# Nanobody swaps against a GNAT family N-acetyltransferase

The target is a GNAT family N-acetyltransferase from Pseudomonadota.

Target sequence: MQYLIDELSAEFNKKSFKSTSAELTNYFARLVSQDIKRNLAKCYVLATEDKNVIGYYTLSSSAIPINVLPAKIYQKLRYNLFPVALIGRLAIDENHQGKGLGSVLLFDAIERVKKNSLGTAAIVVTAKDDNAQQFYEHFGFRAFEEKINGRTMLFYPLSTVFNVLNQ

Starting nanobody, numbered sequentially along the chain: QVQLVESGGGLVQAGGSLRLSCAASGFTFDVWRMEWYRQAPGKEREGLAIIASDGHGTRYADSVKGRFTISRDNAKNTVYLQMNSLKPEDTAVYYCNVLTQQNERRYVLYWGQGTQVTVSA

The two are predicted to dock like this:
């Protein structure tokens, strides 16, 4: 079956999208357009050939305080804020689960960040639960030691400064 | 027209090896990353391995790291999955996929038909 990945636009039907998370469903239905208009996020969609949205993620530039990183890293760097890309949300429609589509969107986001023209040291996400954390860790994301706003954040390193963590 | 055709599946004893192939046509192969997935009966389809367009960027799921190797031959428009030290839990249909560019920002996801791998105890 053929799927499309593109920036959200008027050609896509948003109306039928429903994830298992009410928060992620509501964001896509009611909030994402304002974030796009204000340049606070980009939204990319996974859609059927008929342009029905069955998945989405958001992407924003962000920064994290360098002191949330392991001391091995921040003691060697001159930055107070570490430039990152945030995958703010990632969701697959509840009737399209189990087909690897979450991994497809995650890889699309990673490749898009790697090709962007901004200095970006890592990609960051938040995980709501252990299953989400295991999903991201499966593909090379690493958890921060401290939770942020009660949730585990994870990072995918893009900069060689993180190579010290592989020892 | 984009086509992906997996081959090389079959029956193998535990501890054995198989090499899967995914023959690609209908697009410019050497500019796109390629991916392998599998799906066991009653389970979610899971991503296994990714290879960059030039063959130098690989990533593996933890369940197969060290046992499976993804590679590609851009002259033959083919991506491979070398599977060693096979276990009964590796029994699944194996799929390749590609995301190709339709225009400046739009990608199209294509899946192959799959090839069955069965690992006997």
């Amino acid at each position: 079956m053929q799927y499309l990945i593109d920036e959200l636009s008027a050609e896509f039907n948003k109306k039928s999208f429903k994830s298992t998370s009410a928060e992620l469903t509501n964001y896509f239905a009611r909030l994402v357009s304002q974030d796009i208009k204000r340049n606070l996020a980009k939204c990319y969609v996974l859609a059927t050939e008929d342009k029905n949205v069955i998945g989405y993620y958001t992407l924003s530039s962000s920064a994290i305080p360098i002191n949330v990183l392991p001391a091995k890293i921040y003691q060697k760097l001159r930055y107070n804020l570490f430039p990152v890309a945030l995958i703010g949300r990632l969701a697959i429609d509840e009737n399209h689960q189990g087909k690897g589509l979450g991994s497809v969107l995650l890889f699309d986001a990673i490749e898009r960040v790697k090709k962007n023209s901004l200095g970006t040291a890592a990609i960051v996400v938040t995980a709501k639960d252990d299953n989400a954390q295991q999903f991201y860790e499966h593909f090379g994301f690493r958890a921060f030691e401290e939770k942020i706003n009660g949730r585990t954040m994870l990072f995918y390193p893009l900069s060689t400064v993180f190579n010290v963590l592989n020892q | 027209q984009v086509q992906l055709v997996e081959s090389g599946g079959g029956l193998v004893q535990a501890g054995g090896s198989l090499r899967l192939s995914c023959a690609a046509s209908g697009f410019t192969f050497d500019v796109w990353r390629m991916e392998w997935y599998r799906q066991a009966p009653g389970k979610e389809r899971e991503g296994l391995a990714i290879i960059a367009s030039d063959g130098h960027g690989t990533r593996y799921a933890d369940s197969v790291k060290g046992r499976f190797t993804i590679s590609r031959d851009n002259a033959k428009n083919t991506v491979y999955l070398q599977m060693n030290s096979l276990k009964p839990e590796d029994t699944a249909v194996y799929y390749c996929n590609v995301l190709t560019q339709q225009n400046e920002r739009r990608y199209v996801l294509y899946w192959g038909q799959g090839t069955q791998v069965t690992v006997s105890a």

Every structure and binding effect here is computed, not measured.

## The CDR3 loop and CDR2

Round 1. True or false: relative to the starting nanobody, R105Y would favor binding.

Result: False; it is predicted to disfavor binding. In the binder's CDR3, Arg105 only grazes the target's Ile5, Asp6, Glu7 and Arg112. With tyrosine, the model cannot place the nanobody reliably. A rigid ring may be hard to accommodate here, though such light contacts explain little. The start remains the parent sequence, the best design so far.

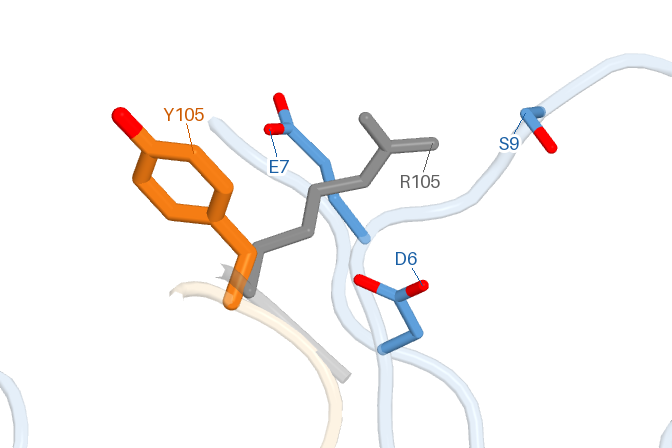
R105Y near Asp6, Glu7 and Ser9, with the old side chain gray, the new one orange and target residues blue. Throughout, dashed lines are the polar contacts of just the one model drawn; the discussion ignores those that don't recur across predictions.

Round 2. Would the I50F variant outcompete the parent sequence for the target?

Result: Plausibly not; they look evenly matched in the prediction. Ile50 in CDR2 rests against the target's Phe107, whereas Phe50 leans on its Glu111. The binder's Arg33 loses contact with Glu111, and its Glu46 gains a hydrogen bond to target His138. These trades may cancel, and Ile50 stays.

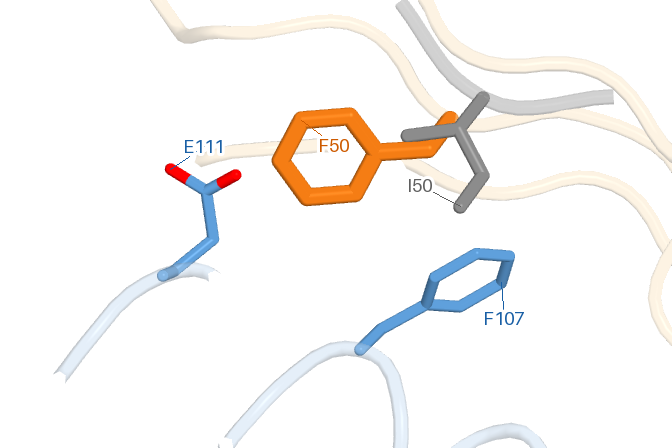
I50F with the target's Phe107 and Glu111.

Round 3. What is the net effect on binding of R105N/Y107T?

Result: A predicted net gain. The backbone of Asn105 forms a hydrogen bond to the target's Arg112. Thr107, also in CDR3, keeps tyrosine's backbone pairing with target Ile5 and adds a hydrogen bond to Asp108, a natural partner for its short hydroxyl side chain. The binder's Arg33 and Tyr37 lose touch with target Glu111 and Ser103, respectively.

The new bonds may outweigh those losses, but neither swap can be credited alone. Both enter the parent sequence.

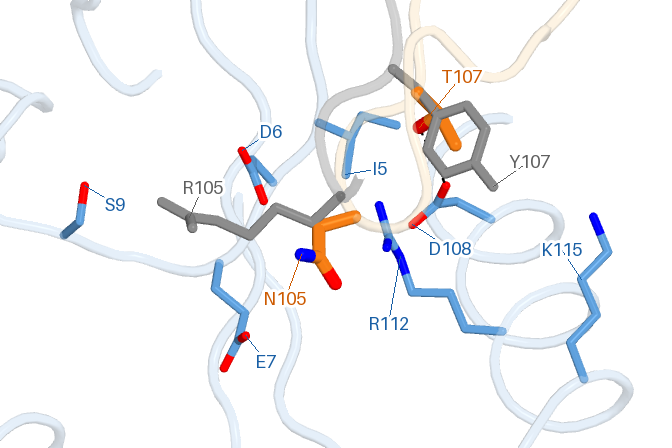
R105N/Y107T among target residues including Ile5, Asp108 and Arg112.

Round 4. Suppose someone swapped in D54S/N105G. Would that be an upgrade for binding?

Result: No, a large predicted downgrade. Asp54 in CDR2 has no lasting target contact, while Asn105 bonds to target Arg112. The variant has no dependable placement. Glycine has the backbone atoms for that bond, but its flexibility may loosen the loop. A contribution from D54S cannot be excluded, and both swaps are dropped.

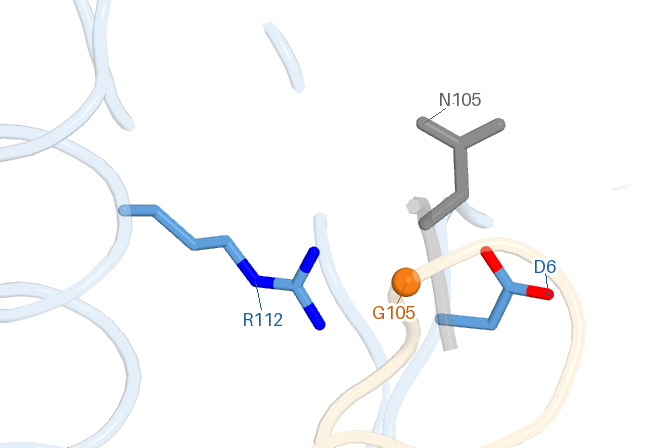
N105G near the target's Asp6 and Arg112, with the variant laid onto the parent's pose.

Round 5. What consequence does Q102E have for binding?

Result: Essentially none is predicted. Gln102 in CDR3 has no steady partner, and Glu102 merely brushes the target's Leu4. The binder's Arg33 regains contact with target Glu111. The added negative charge finds no partner, which may explain its small effect. Gln102 stays.

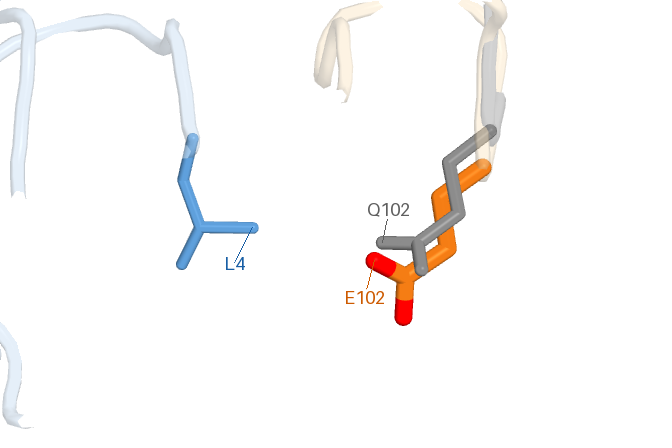
Q102E beside the target's Leu4.

## Along the target's first strand, and the nanobody framework

Round 6. True or false: relative to the parent sequence, N105G/V108G would favor binding.

Result: False; the prediction is weaker binding. The binder's Val108 lies against target Gln2, while Gly108 only skims Tyr3 and Leu4. Gly105 loses the bond to Arg112, the nanobody shifts, and its Thr107 lets go of target Asp108.

Binder residues Arg33, Tyr37 and Arg45 pick up contacts with Glu111, Ser103 and Gly100, respectively, apparently too little to compensate. Valine favors an extended backbone, so the glycines may leave CDR3 too floppy. Neither is kept.

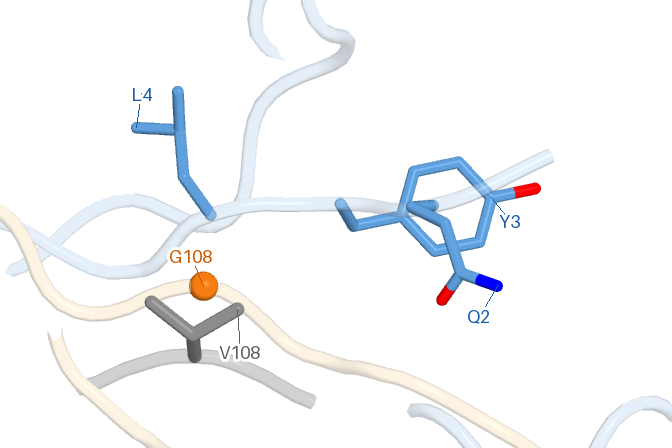
V108G alongside the target's Gln2, Tyr3 and Leu4.

Round 7. Would the L48V variant outcompete the parent sequence?

Result: Plausibly not; the computed outcome is about even. Neither leucine nor valine at this framework position makes lasting contact with the target. A modest hydrophobic trim away from the interface seems tolerated, but it is not carried forward.

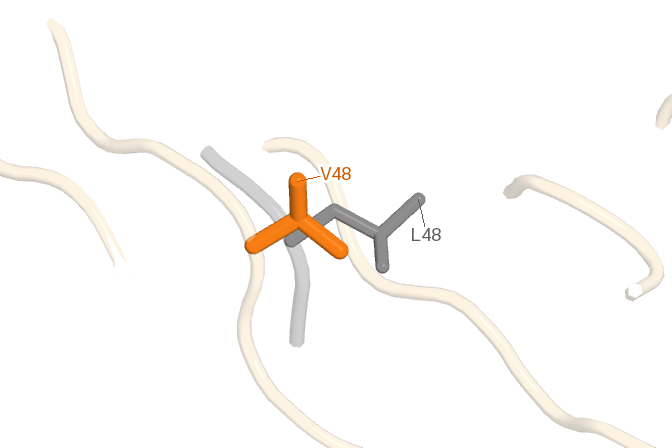
L48V, with no target residue close enough to draw.

Round 8. What is the net effect on binding of R106G/L109F?

Result: A large net loss is predicted. In the parent's CDR3, Arg106 lies against the target's Leu4 and Asp6 and forms salt bridges with Asp6 and Glu11, despite the like charge of nearby Lys51. Leu109 pairs its backbone with target Tyr3 and nestles against Tyr3 and Val104.

The variant finds no convincing position on the target. Glycine removes the charge and phenylalanine may crowd its site, but this round cannot separate them. Both are discarded.

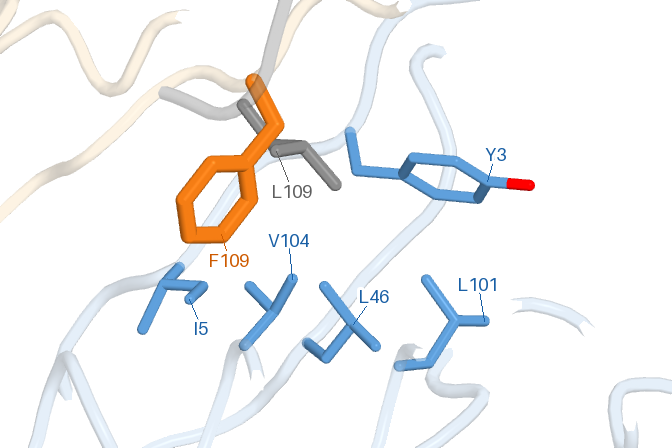
L109F among target residues including Tyr3, Ile5, Leu101 and Val104.

## Around the target's Asp6, Glu11 and Val104

Round 9. Suppose someone swapped in R106V. Would that be an upgrade?

Result: No, a steep downgrade in predicted binding. This swap alone leaves the nanobody without a reliable pose. Valine is short and uncharged, so it cannot replace arginine's salt bridges to the target's Asp6 and Glu11. Those bridges probably anchor CDR3, and Arg106 stays.

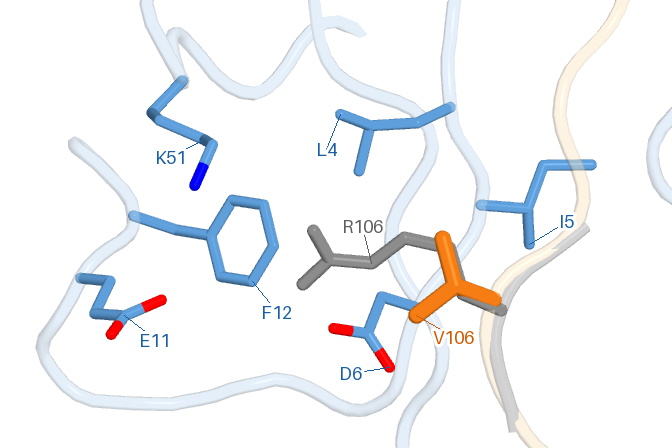
R106V with the target's Leu4, Asp6, Glu11 and Lys51.

Round 10. What consequence does R106A have for binding?

Result: Binding is expected to become much weaker. Again, no trustworthy pose emerges. Alanine lacks valine's branching, so an awkward branch is unlikely to be the whole problem. Both lack the reach and positive charge that suit the target's Asp6 and Glu11. The parent is unchanged.

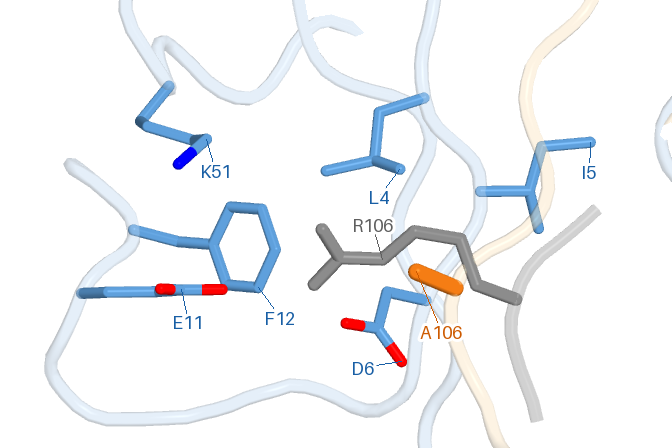
R106A with the target's Leu4, Asp6, Glu11 and Lys51.

Round 11. True or false: relative to the parent sequence, L99A would favor binding.

Result: False; predicted binding is about the same. Leu99 in CDR3 touches the target's Val104, and alanine gives up that hydrophobic contact. The binder's Thr107 settles against target Ile5, while Arg106 loses contact with Leu4. Leucine's contribution seems dispensable, but with no gain from the swap, it stays.

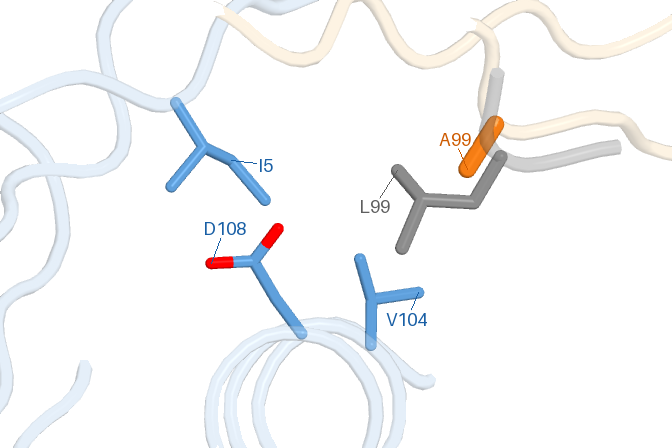
L99A near the target's Ile5, Val104 and Asp108.

## CDR3 between the target's helix and strand

Round 12. Would the Q101R/N105G variant outcompete the parent sequence?

Result: No, it is predicted to lose. The parent's Gln101 and Asn105 form hydrogen bonds to the target's Lys115 and Arg112, respectively, and neither replacement holds a steady contact. Thr107 also loses its bond to target Asp108. The binder's Arg33 gains contact with Glu111, and its Tyr37 with Val104 and Phe107.

Arginine is a poor partner for positively charged Lys115, and glycine may again loosen the loop. N105G never appears alone, so the blame stays uncertain. Neither swap is kept.

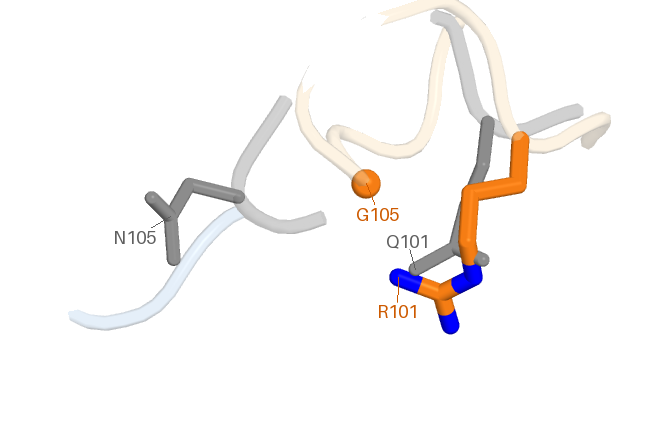
Q101R/N105G, with the parent laid onto the variant's pose and no target residue close enough to draw.

Round 13. What is the net effect on binding of L99K/R106V?

Result: A large net loss in modelled binding. Lysine puts a charge where Leu99 meets the target's hydrophobic Val104, and valine removes Arg106's salt bridges. No reliable placement results. R106V alone is already this damaging, so we learn only that Lys99 does not rescue it. The parent stands.

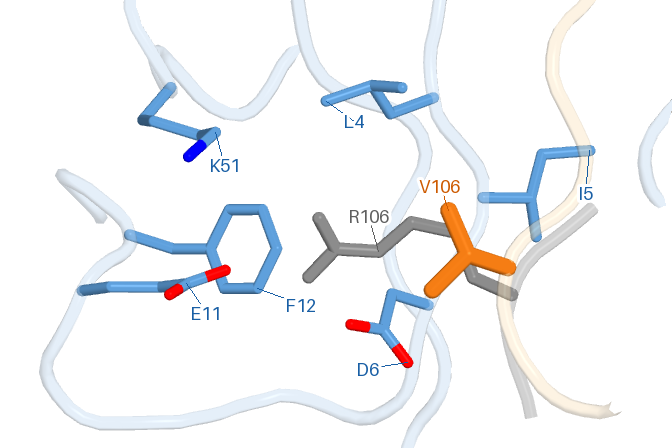
R106V, from the L99K/R106V variant, near the target's Asp6 and Glu11.

Round 14. Suppose someone swapped in T107S/L109M. Would that be an upgrade?

Result: No, a predicted downgrade. Ser107 preserves threonine's bonds to the target's Ile5 and Asp108 and also rests against Ile5. Met109 touches target Gln2 and Tyr3 but lacks leucine's backbone bond to Tyr3 and its contact with Val104.

The nanobody shifts: its Trp111 gains a hydrogen bond to Gln2, while Tyr110 leaves Gln2 and Arg106 leaves Leu4. The lost contacts point toward L109M, though neither swap is isolated. Both are set aside.

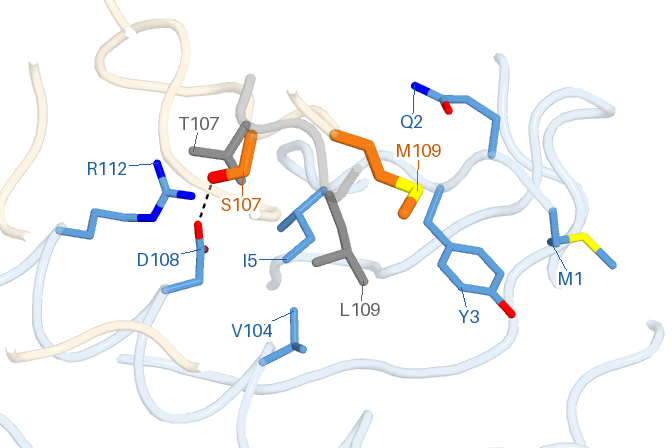
T107S/L109M with target residues including Gln2, Tyr3, Ile5, Val104 and Asp108.

Round 15. What consequence does Y110T have for binding?

Result: Binding is predicted to become much stronger. At the end of CDR3, tyrosine and threonine both lie against the target's Gln2. The gains appear in the framework, where the backbone of Val2 forms a hydrogen bond to target Gln2 and Trp111 settles against Tyr3.

Threonine is compact and favors strands, so it may let the target's N-terminus sit more snugly, though the contacts do not fully explain so large a gain. Y110T joins the parent sequence.

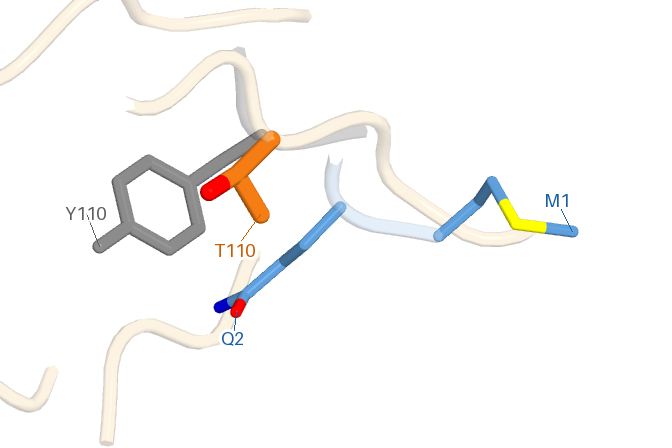
Y110T beside the target's Met1 and Gln2.

## The whole interface

The best design carries R105N/Y107T/Y110T. It has a confidently modelled interface and is predicted to bind far better than the start.

Final sequence: QVQLVESGGGLVQAGGSLRLSCAASGFTFDVWRMEWYRQAPGKEREGLAIIASDGHGTRYADSVKGRFTISRDNAKNTVYLQMNSLKPEDTAVYYCNVLTQQNENRTVLTWGQGTQVTVSA

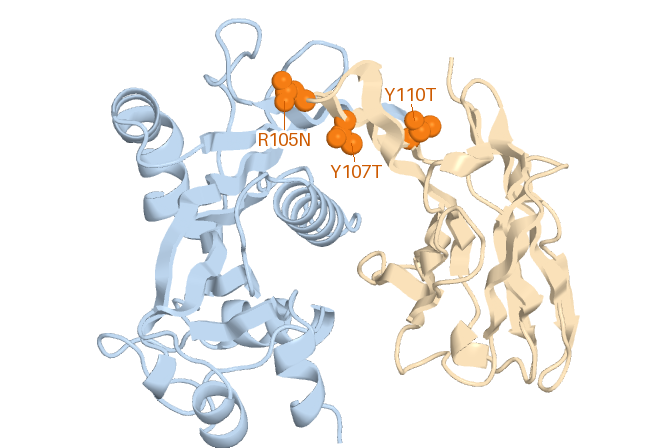
The final complex, with the target pale blue, the binder pale orange and side chains that differ from the start as orange spheres.

The predictions favor a binder that runs alongside the target's first strand, with the backbones of Thr107, Leu109 and Trp111 bonding to target Ile5, Tyr3 and Met1, respectively. They favor a long, positive side chain at binder position 106 for Asp6 and Glu11, and compact threonine over tyrosine at 110. The preferred combination also has a small hydroxyl side chain at 107 for target Asp108, asparagine at 105 beside Arg112, valine at 108 against Gln2, and leucine at 109 against Tyr3 and Val104.

Further support comes from the binder's Arg33 forming a salt bridge with Glu111, its Glu35 and Ile50 meeting Phe107, and its Gln39 and Arg45 bonding to the backbone of Gly98. Binder positions 48, 50, 99 and 102 tolerate the single swaps tried, without predicted gain.

Above all, the predictions argue against small, uncharged residues at 106. They also disfavor tyrosine at 105 and, on the less direct evidence of paired swaps, glycine at 105 or 108, arginine at 101, and phenylalanine or methionine at 109.